# Fitting a nanobody to a helical surface of a YbaB/EbfC family protein

A protein surface that mixes hydrocarbon side chains with charged and polar ones poses a double problem. A binder gains by covering the nonpolar groups, but it pays for every polar group that it strips of water without supplying a new partner. The largely helical site considered here, on a YbaB/EbfC family DNA-binding protein from Cytophagaceae, presented such a mixture to a nanobody (VHH).

Target sequence: MQTQTIEGIKSQLENFRSNLIEEFQDANQRVKLKINGHFKIIELKVPDDLRTEEIERIVPELFTKAIESIGNRIRQKLEEMQTVPN

Starting nanobody: QVQLQESGGGLVQPGGSLRLSCAASGLTNGFYIMGWFRQAPGKEREFVAMILLGLSAKDYADSVKGRFTISRDNGKNTVYLQMDSLKPEDTAVYYCAAEDLLASILLGGRASYSWGQGTQVTVSS

A model of the two together, with the target as the first chain:
């Protein structure tokens, strides 16, 4: 009989987050963001020909998109755990 | 804001039973950890039992295993603690607590519990 504990679930989530690395780009593929499952920015590439106004618009939008996407991946992992596979 | 309302405390004799209830409002997702802590006079608040509402997962303190059972209503945010074979050592104020597991993950650390007001359980002959 398989029994999930809360500490076991937290451990599985920590392992999932530690191995989760994703990349995000703005619509014009000029700004690149690499972020992990702990929401740490691993890499941010911004072209040096962007104006300040563009950077101030694009980077916050991209970071928001990334946070939402990573959060959704974690939620999906939790939902998968609701049905324990054999 | 999460709000927690405990009920069901009282005075019982050793060996008796009580059932505590905790009704939660303001939960924003299905992955809250809800549970019970207790605090006897002059002692630190200690963990008793917890349940992860979105999953079939429960944890108990060693001192209550086999005597206490945590459960929930289906589709409701009410959690119960069935306390059987009560001992004088179980005398304490019992607090309901809730933690948003998803928010805790997003904040990169331990989220604070939301706490109820507490309900007194007294086990005395």
């Amino acid at each position: 009989m398989q029994t999930q504990t809360i500490e076991g679930i937290k451990s599985q989530l920590e392992n999932f987050r530690s191995n989760l690395i994703e990349e995000f780009q703005d619509a014009n593929q000029r700004v690149k963001l690499k972020i992990n499952g702990h929401f740490k920015i691993i890499e941010l590439k911004v072209p040096d020909d962007l104006r300040t106004e563009e950077i101030e618009r694009i980077v916050p939008e991209l970071f928001t998109k990334a946070i939402e996407s990573i959060g959704n991946r974690i939620r999906q992992k939790l939902e998968e755990m609701q049905t324990v596979p054999n | 804001q999460v709000q927690l309302q405990e009920s069901g405390g009282g005075l019982v004799q050793p060996g008796g039973s009580l059932r505590l209830s905790c009704a939660a409002s303001g939960l924003t997702n299905g992955f809250y950890i809800m549970g019970w802590f207790r605090q006897a006079p002059g002692k630190e608040r200690e963990f008793v039992a917890m349940i992860l509402l979105g999953l079939s997962a429960k944890d108990y303190a060693d001192s209550v295993k086999g005597r206490f059972t945590i459960s929930r209503d289906n589709g409701k945010n009410t959690v119960y603690l069935q306390m059987d074979s009560l001992k004088p050592e179980d005398t304490a104020v019992y607090y309901c607590a809730a933690e948003d597991l998803l928010a805790s993950i997003l904040l990169g650390g331990r989220a604070s519990y939301s706490w109820g007001q507490g309900t007194q359980v007294t086990v005395s002959s």

All structures and binding outcomes described here were computed, and none was measured by experiment. Residues are numbered sequentially along each chain, without an antibody numbering scheme.

In the starting model, binder residues I33, M50, L52, A57 and D59 gathered around target I6. Binder F31, G54 and L55 met the stretch from target L78 to Q82, while I105 in CDR3 lay against target R17 and I74. This design served as the first running best.

## Variant 1: I33T+G109R

The pair I33T+G109R was predicted to weaken binding. Binder I33, in CDR1, had rested against target I6, whereas G109, in CDR3, had no consistent partner. Threonine keeps the branched shape of isoleucine but is smaller and carries a hydroxyl, which may have suited this nonpolar contact poorly. The variant could not be placed reliably on the target, however, and neither edit could be blamed alone. Both were discarded.

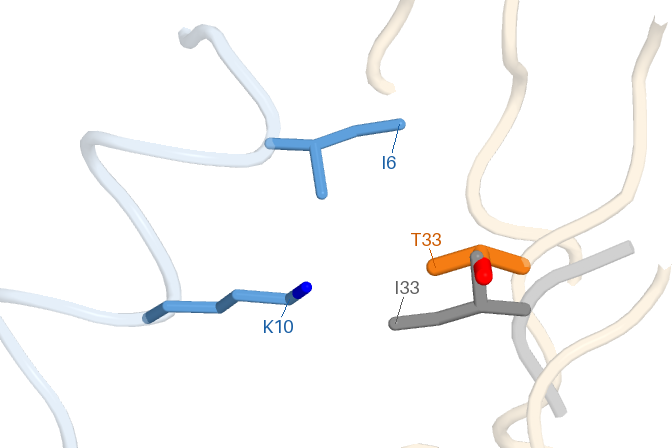
Binder edit I33T beside target I6 and K10, with the old side chain in gray, the new one in orange and target residues in blue. These views use one predicted model apiece and draw its polar contacts as dashes; a bond that most other predictions lack is treated as absent in the text.

## Variant 2: F31Y+L101V

F31Y+L101V came out behind the starting design in the prediction. The ring of binder F31, in CDR1, had lain against target L78, E79 and Q82, and L101 in CDR3 had only grazed target K10, L13 and L78. Tyrosine adds a hydroxyl that needs room and a partner, and valine shortens the reach of leucine. Either could have mattered, but no dependable arrangement emerged to show which.

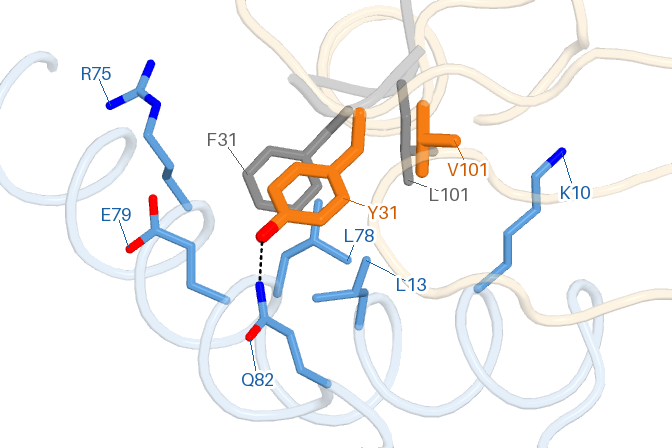
Binder edits F31Y+L101V with target K10, L13, R75, L78, E79 and Q82.

## Variant 3: S56A+D59T

The calculation disfavored S56A+D59T, both in CDR2. Binder S56 had made no lasting contact, but D59 had hydrogen-bonded to the backbone of target I6 and E7 and rested against I6. Threonine would remove the like-charge pairing with E7, yet its hydroxyl may be a poor substitute for a carboxylate in accepting backbone hydrogen bonds. This remained an inference, since the new geometry was uncertain and two residues had changed.

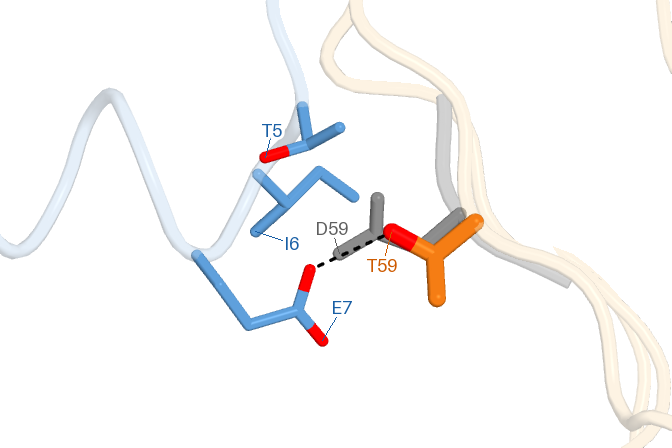
Binder edit D59T beside target T5, I6 and E7.

## Variant 4: F31L+D59N

F31L+D59N was expected to reduce affinity greatly. Leucine removed the flat aromatic surface that binder F31 had offered to target L78, E79 and Q82. Asparagine kept roughly the shape of D59, but exchanged one acceptor oxygen for a donor group near the target backbone. Both contact regions may have suffered, although the modeling gave no trustworthy complex in which to check.

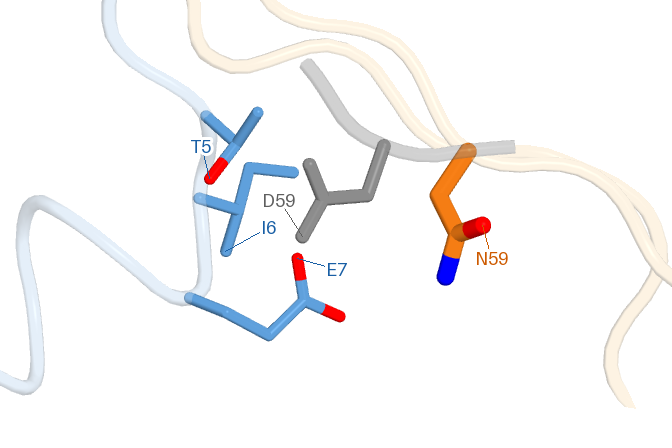
Binder edit D59N with target T5, I6 and E7.

## Variant 5: D59E+L102S

By the score, D59E+L102S was inferior to the running best. Glutamate preserved the charge of binder D59 but added a methylene, which could have displaced the carboxylate from the backbone of target I6 and E7. In CDR3, serine replaced a leucine that had brushed target I74, R75 and L78. The variant's position on the target was unresolved, so the two effects could not be separated.

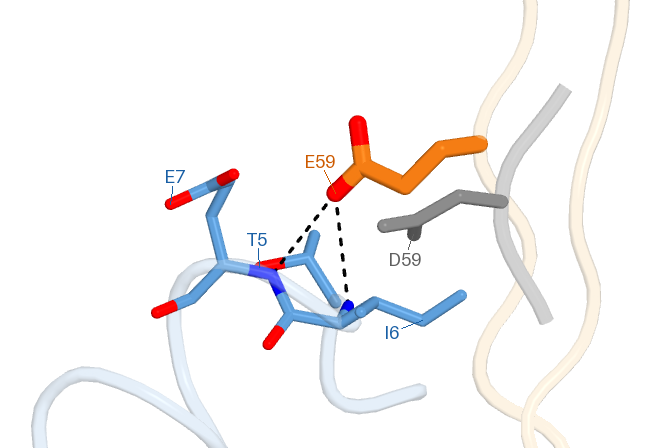
Binder edit D59E near target T5, I6 and E7.

## Variant 6: D59V+I105N

D59V+I105N fell far behind in the prediction. Valine has no side-chain atoms able to reproduce the hydrogen bonds of binder D59. Asparagine put a polar amide where binder I105 had lain against target R17 and I74. A mismatch at both places was plausible, but no reliable bound structure was obtained.

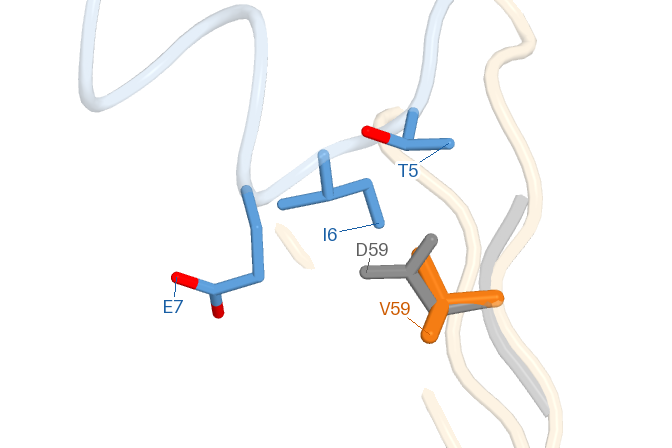
Binder edit D59V beside target T5, I6 and E7, with the variant superimposed on the earlier design's pose.

## Variant 7: L55I+A57V

L55I+A57V left predicted binding about unchanged. In CDR2, binder I55 kept the contacts of leucine with target I9 and M81 but lost Q82, and V57 met target Q4, T5 and I6 as alanine had. Elsewhere, binder I105 exchanged target I74 for L13, and binder D59 lost its hydrogen bond to the I6 backbone. These modest nonpolar changes appeared to be tolerated together without net benefit, and the starting design remained the running best.

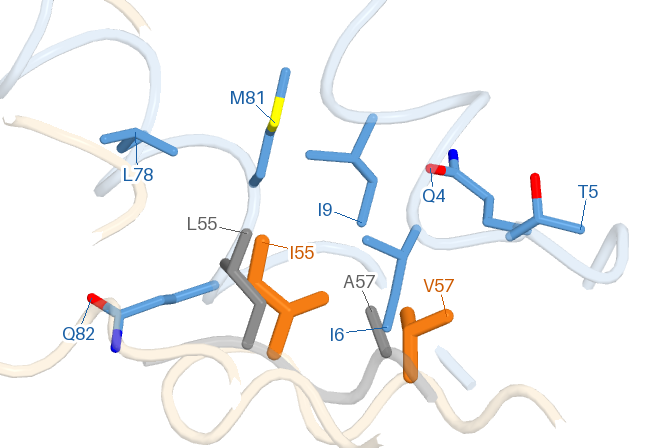
Binder edits L55I+A57V among target Q4, T5, I6, I9, L78, M81 and Q82.

## Variant 8: I105L

The single edit I105L was predicted to strengthen binding. Leucine retained the backbone hydrogen bond to target R17 and the contacts with R17 and I74, and it also reached target L13 and L78. The two side chains are isomers, but leucine branches one carbon farther from the backbone, which probably placed its bulk better between the target helices.

Other contacts shifted as well. Binder E99 formed a salt bridge with target K10, and binder L106 moved from target F39 to G71 and I74. I105L was carried forward in the new running best.

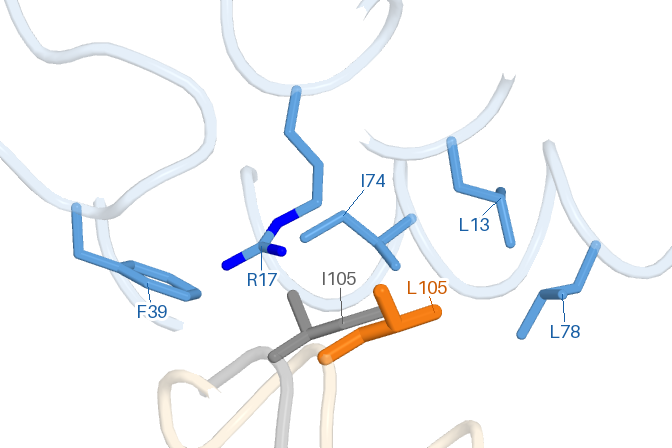
Binder edit I105L with target L13, R17, F39, I74 and L78.

## Variant 9: G54D

G54D was disfavored by the calculation. Binder G54, in CDR2, had used its backbone to hydrogen-bond with target Q82. Glycine permits close approaches and backbone angles that other residues resist, so aspartate may have crowded the contact or altered the loop. The variant was modeled too uncertainly to distinguish these possibilities.

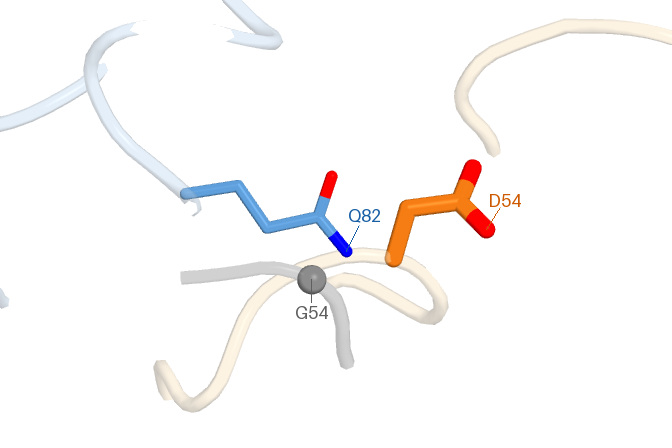
Binder edit G54D beside target Q82.

## Variant 10: D59L

D59L was predicted to weaken binding sharply. In the running best, binder D59 both touched target I6 and hydrogen-bonded to its backbone, and a leucine side chain could offer only the nonpolar part of that interaction. No convincing placement was found, but this edit stood alone and so implicated position 59 directly. A need for a short, precisely placed carboxylate would also fit the earlier threonine, asparagine, glutamate and valine variants.

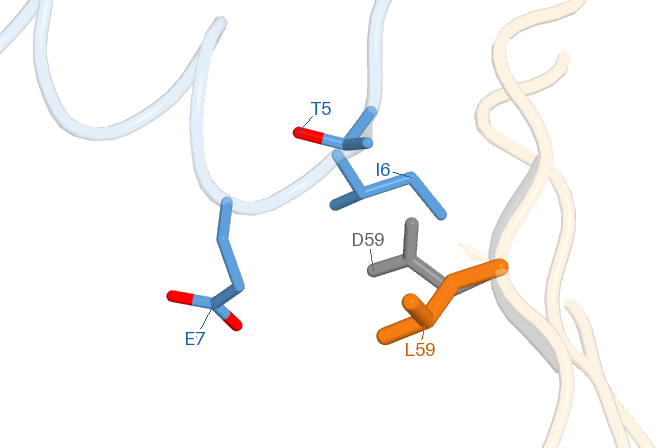
Binder edit D59L near target T5, I6 and E7, with the variant overlaid on the earlier design's pose.

## Variant 11: I33A+L101V

I33A+L101V was far inferior by the score. Alanine removed most of the side chain with which binder I33 had met target I6, and valine shortened a residue in light contact with target K10, L13 and L78. Loss of nonpolar bulk would be consistent with the earlier I33T and L101V variants. Neither position was ever edited alone, however, and this complex could not be modeled with assurance.

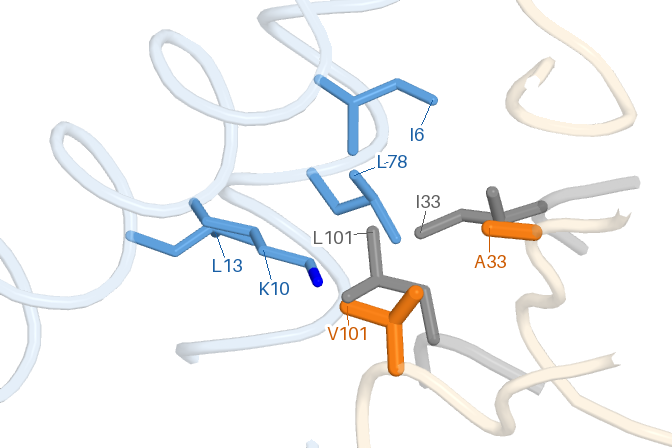
Binder edits I33A+L101V with target I6, K10, L13 and L78.

## Variant 12: A57L+L105V

The prediction placed A57L+L105V behind the running best. Binder L57 kept target T5 and gained Q4 and I9, but left I6. Binder V105 retained target L13 and the backbone hydrogen bond to R17 while giving up its packing against R17, I74 and L78.

Binder M50, L101 and L102 gained contacts with target I6, L13 and I74, respectively, whereas binder F31 no longer lay against target Q82, nor D59 against I6. The gains apparently did not offset the losses, and neither edit was kept.

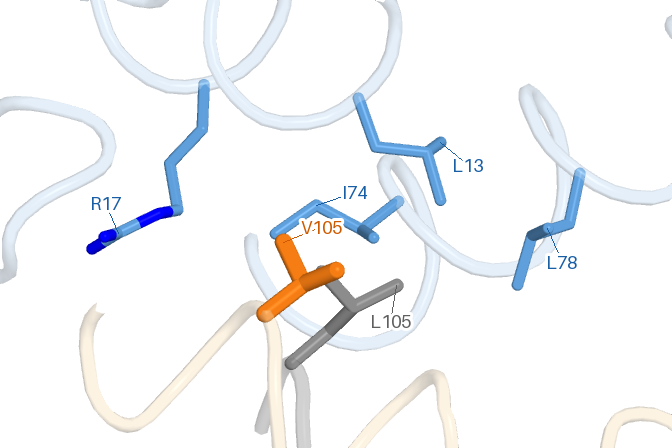
Binder edit L105V among target L13, R17, I74 and L78.

## Variant 13: G30E+I51F

G30E+I51F came out ahead in the prediction. Binder G30, in CDR1, had lacked a regular partner, and glutamate now hydrogen-bonded to target Q82, although it also approached the like charge of target E79. Binder position 51, in CDR2, only skimmed target I6 before and after. The new hydrogen bond was the visible gain, but an effect of phenylalanine on the nanobody's own structure could not be excluded. Both edits joined I105L in the running best.

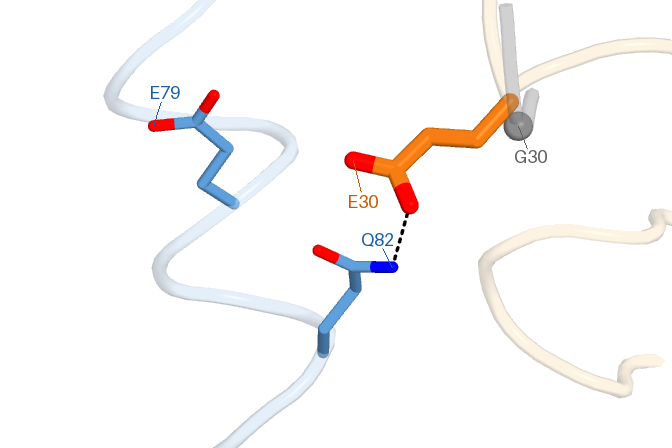
Binder edit G30E beside target E79 and Q82.

## Variant 14: L102A

L102A was expected to reduce affinity. In the running best, binder L102 sat against target L78, which the methyl group of alanine could scarcely reach. The edit probably left part of this nonpolar surface uncovered, and leucine was retained.

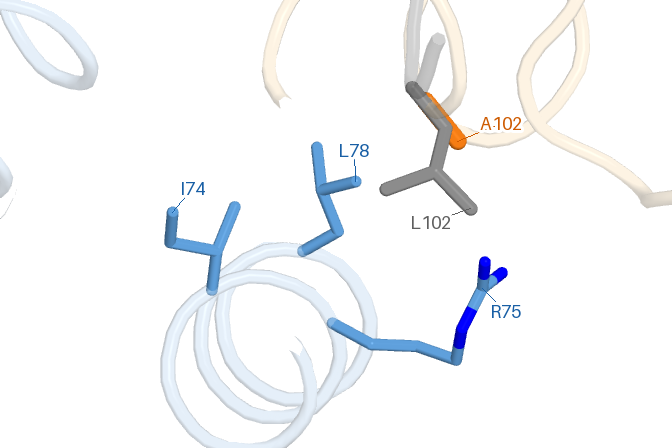
Binder edit L102A with target I74, R75 and L78.

## Variant 15: L105V

On its own, L105V was disfavored by the calculation. Valine still met target R17 and I74, but lost L13, L78 and the backbone hydrogen bond to R17. The surviving contacts differed from those in variant 12, yet in both cases valine covered only part of the patch spanned by leucine. Together with the isoleucine result, this suggested that length and branch position mattered as well as hydrophobicity. Binder L105 stayed.

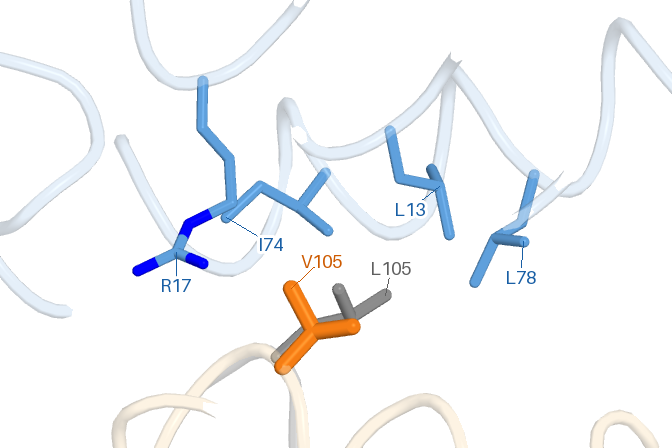
Binder edit L105V beside target L13, R17, I74 and L78.

## Variant 16: G108D+G109R

G108D+G109R was expected to enhance affinity. Neither CDR3 glycine had engaged the target consistently. Binder D108 now formed a salt bridge with target R17, and it both hydrogen-bonded to and rested against target H38. Binder R109 found no stable partner. The contacts pointed to aspartate, whose charge complements arginine, but the edits were not separated, and replacing either glycine might also have stiffened the loop. Both were carried forward.

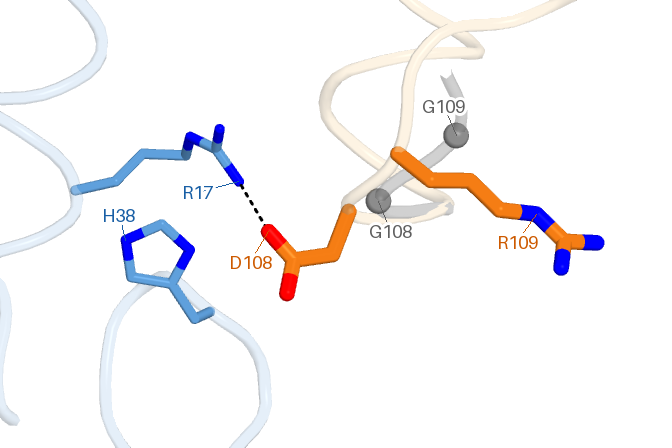
Binder edits G108D+G109R with target R17 and H38.

## The resulting design: G30E+I51F+I105L+G108D+G109R

The best design overall was variant 16, which came out far ahead of the start in the prediction. Its interface was modeled with moderate confidence.

Final nanobody: QVQLQESGGGLVQPGGSLRLSCAASGLTNEFYIMGWFRQAPGKEREFVAMFLLGLSAKDYADSVKGRFTISRDNGKNTVYLQMDSLKPEDTAVYYCAAEDLLASLLLDRRASYSWGQGTQVTVSS

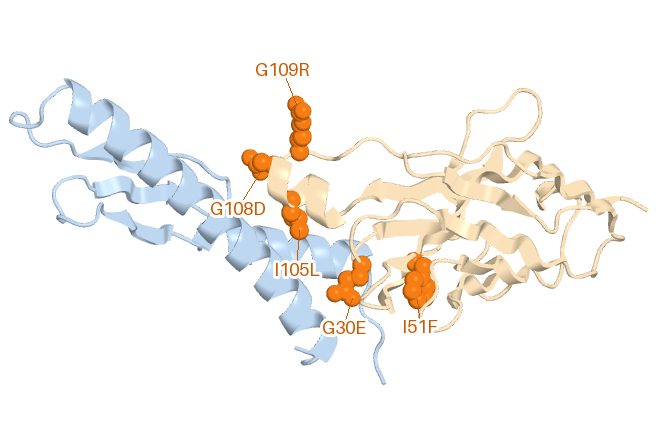
The whole final complex, with the target in pale blue, the binder in pale orange and the side chains that differ from the start as orange spheres.

## What the target asked of a binder

The predictions favored well-fitted nonpolar side chains over the target's helices. Leucine at binder position 105 spanned target L13, R17, I74 and L78, and leucine at 102 helped cover L78. Single edits supported both choices. The case for keeping binder F31 against target L78, and I33 against I6, rested on paired edits and was less certain. Binder L52, L55, A57 and L106 completed the nonpolar surface, with some latitude for conservative changes at 55 and 57.

Around that surface, the predictions favored polar groups with specific partners: binder D59 at the backbone of target I6, and the backbone of G54 at target Q82. The preferred design also paired binder E30 with target Q82, E99 with K10, and D108 with R17 and H38, though their separate contributions were unknown.

The calculations argued against shortening the contacting hydrophobic residues or making them polar, against aspartate at binder position 54, and against every variant that replaced D59. A nearby like charge was not enough reason to remove an acidic residue, since binder E30 and D59 each sat close to a target glutamate and still supplied a hydrogen bond in the design that the predictions favored most.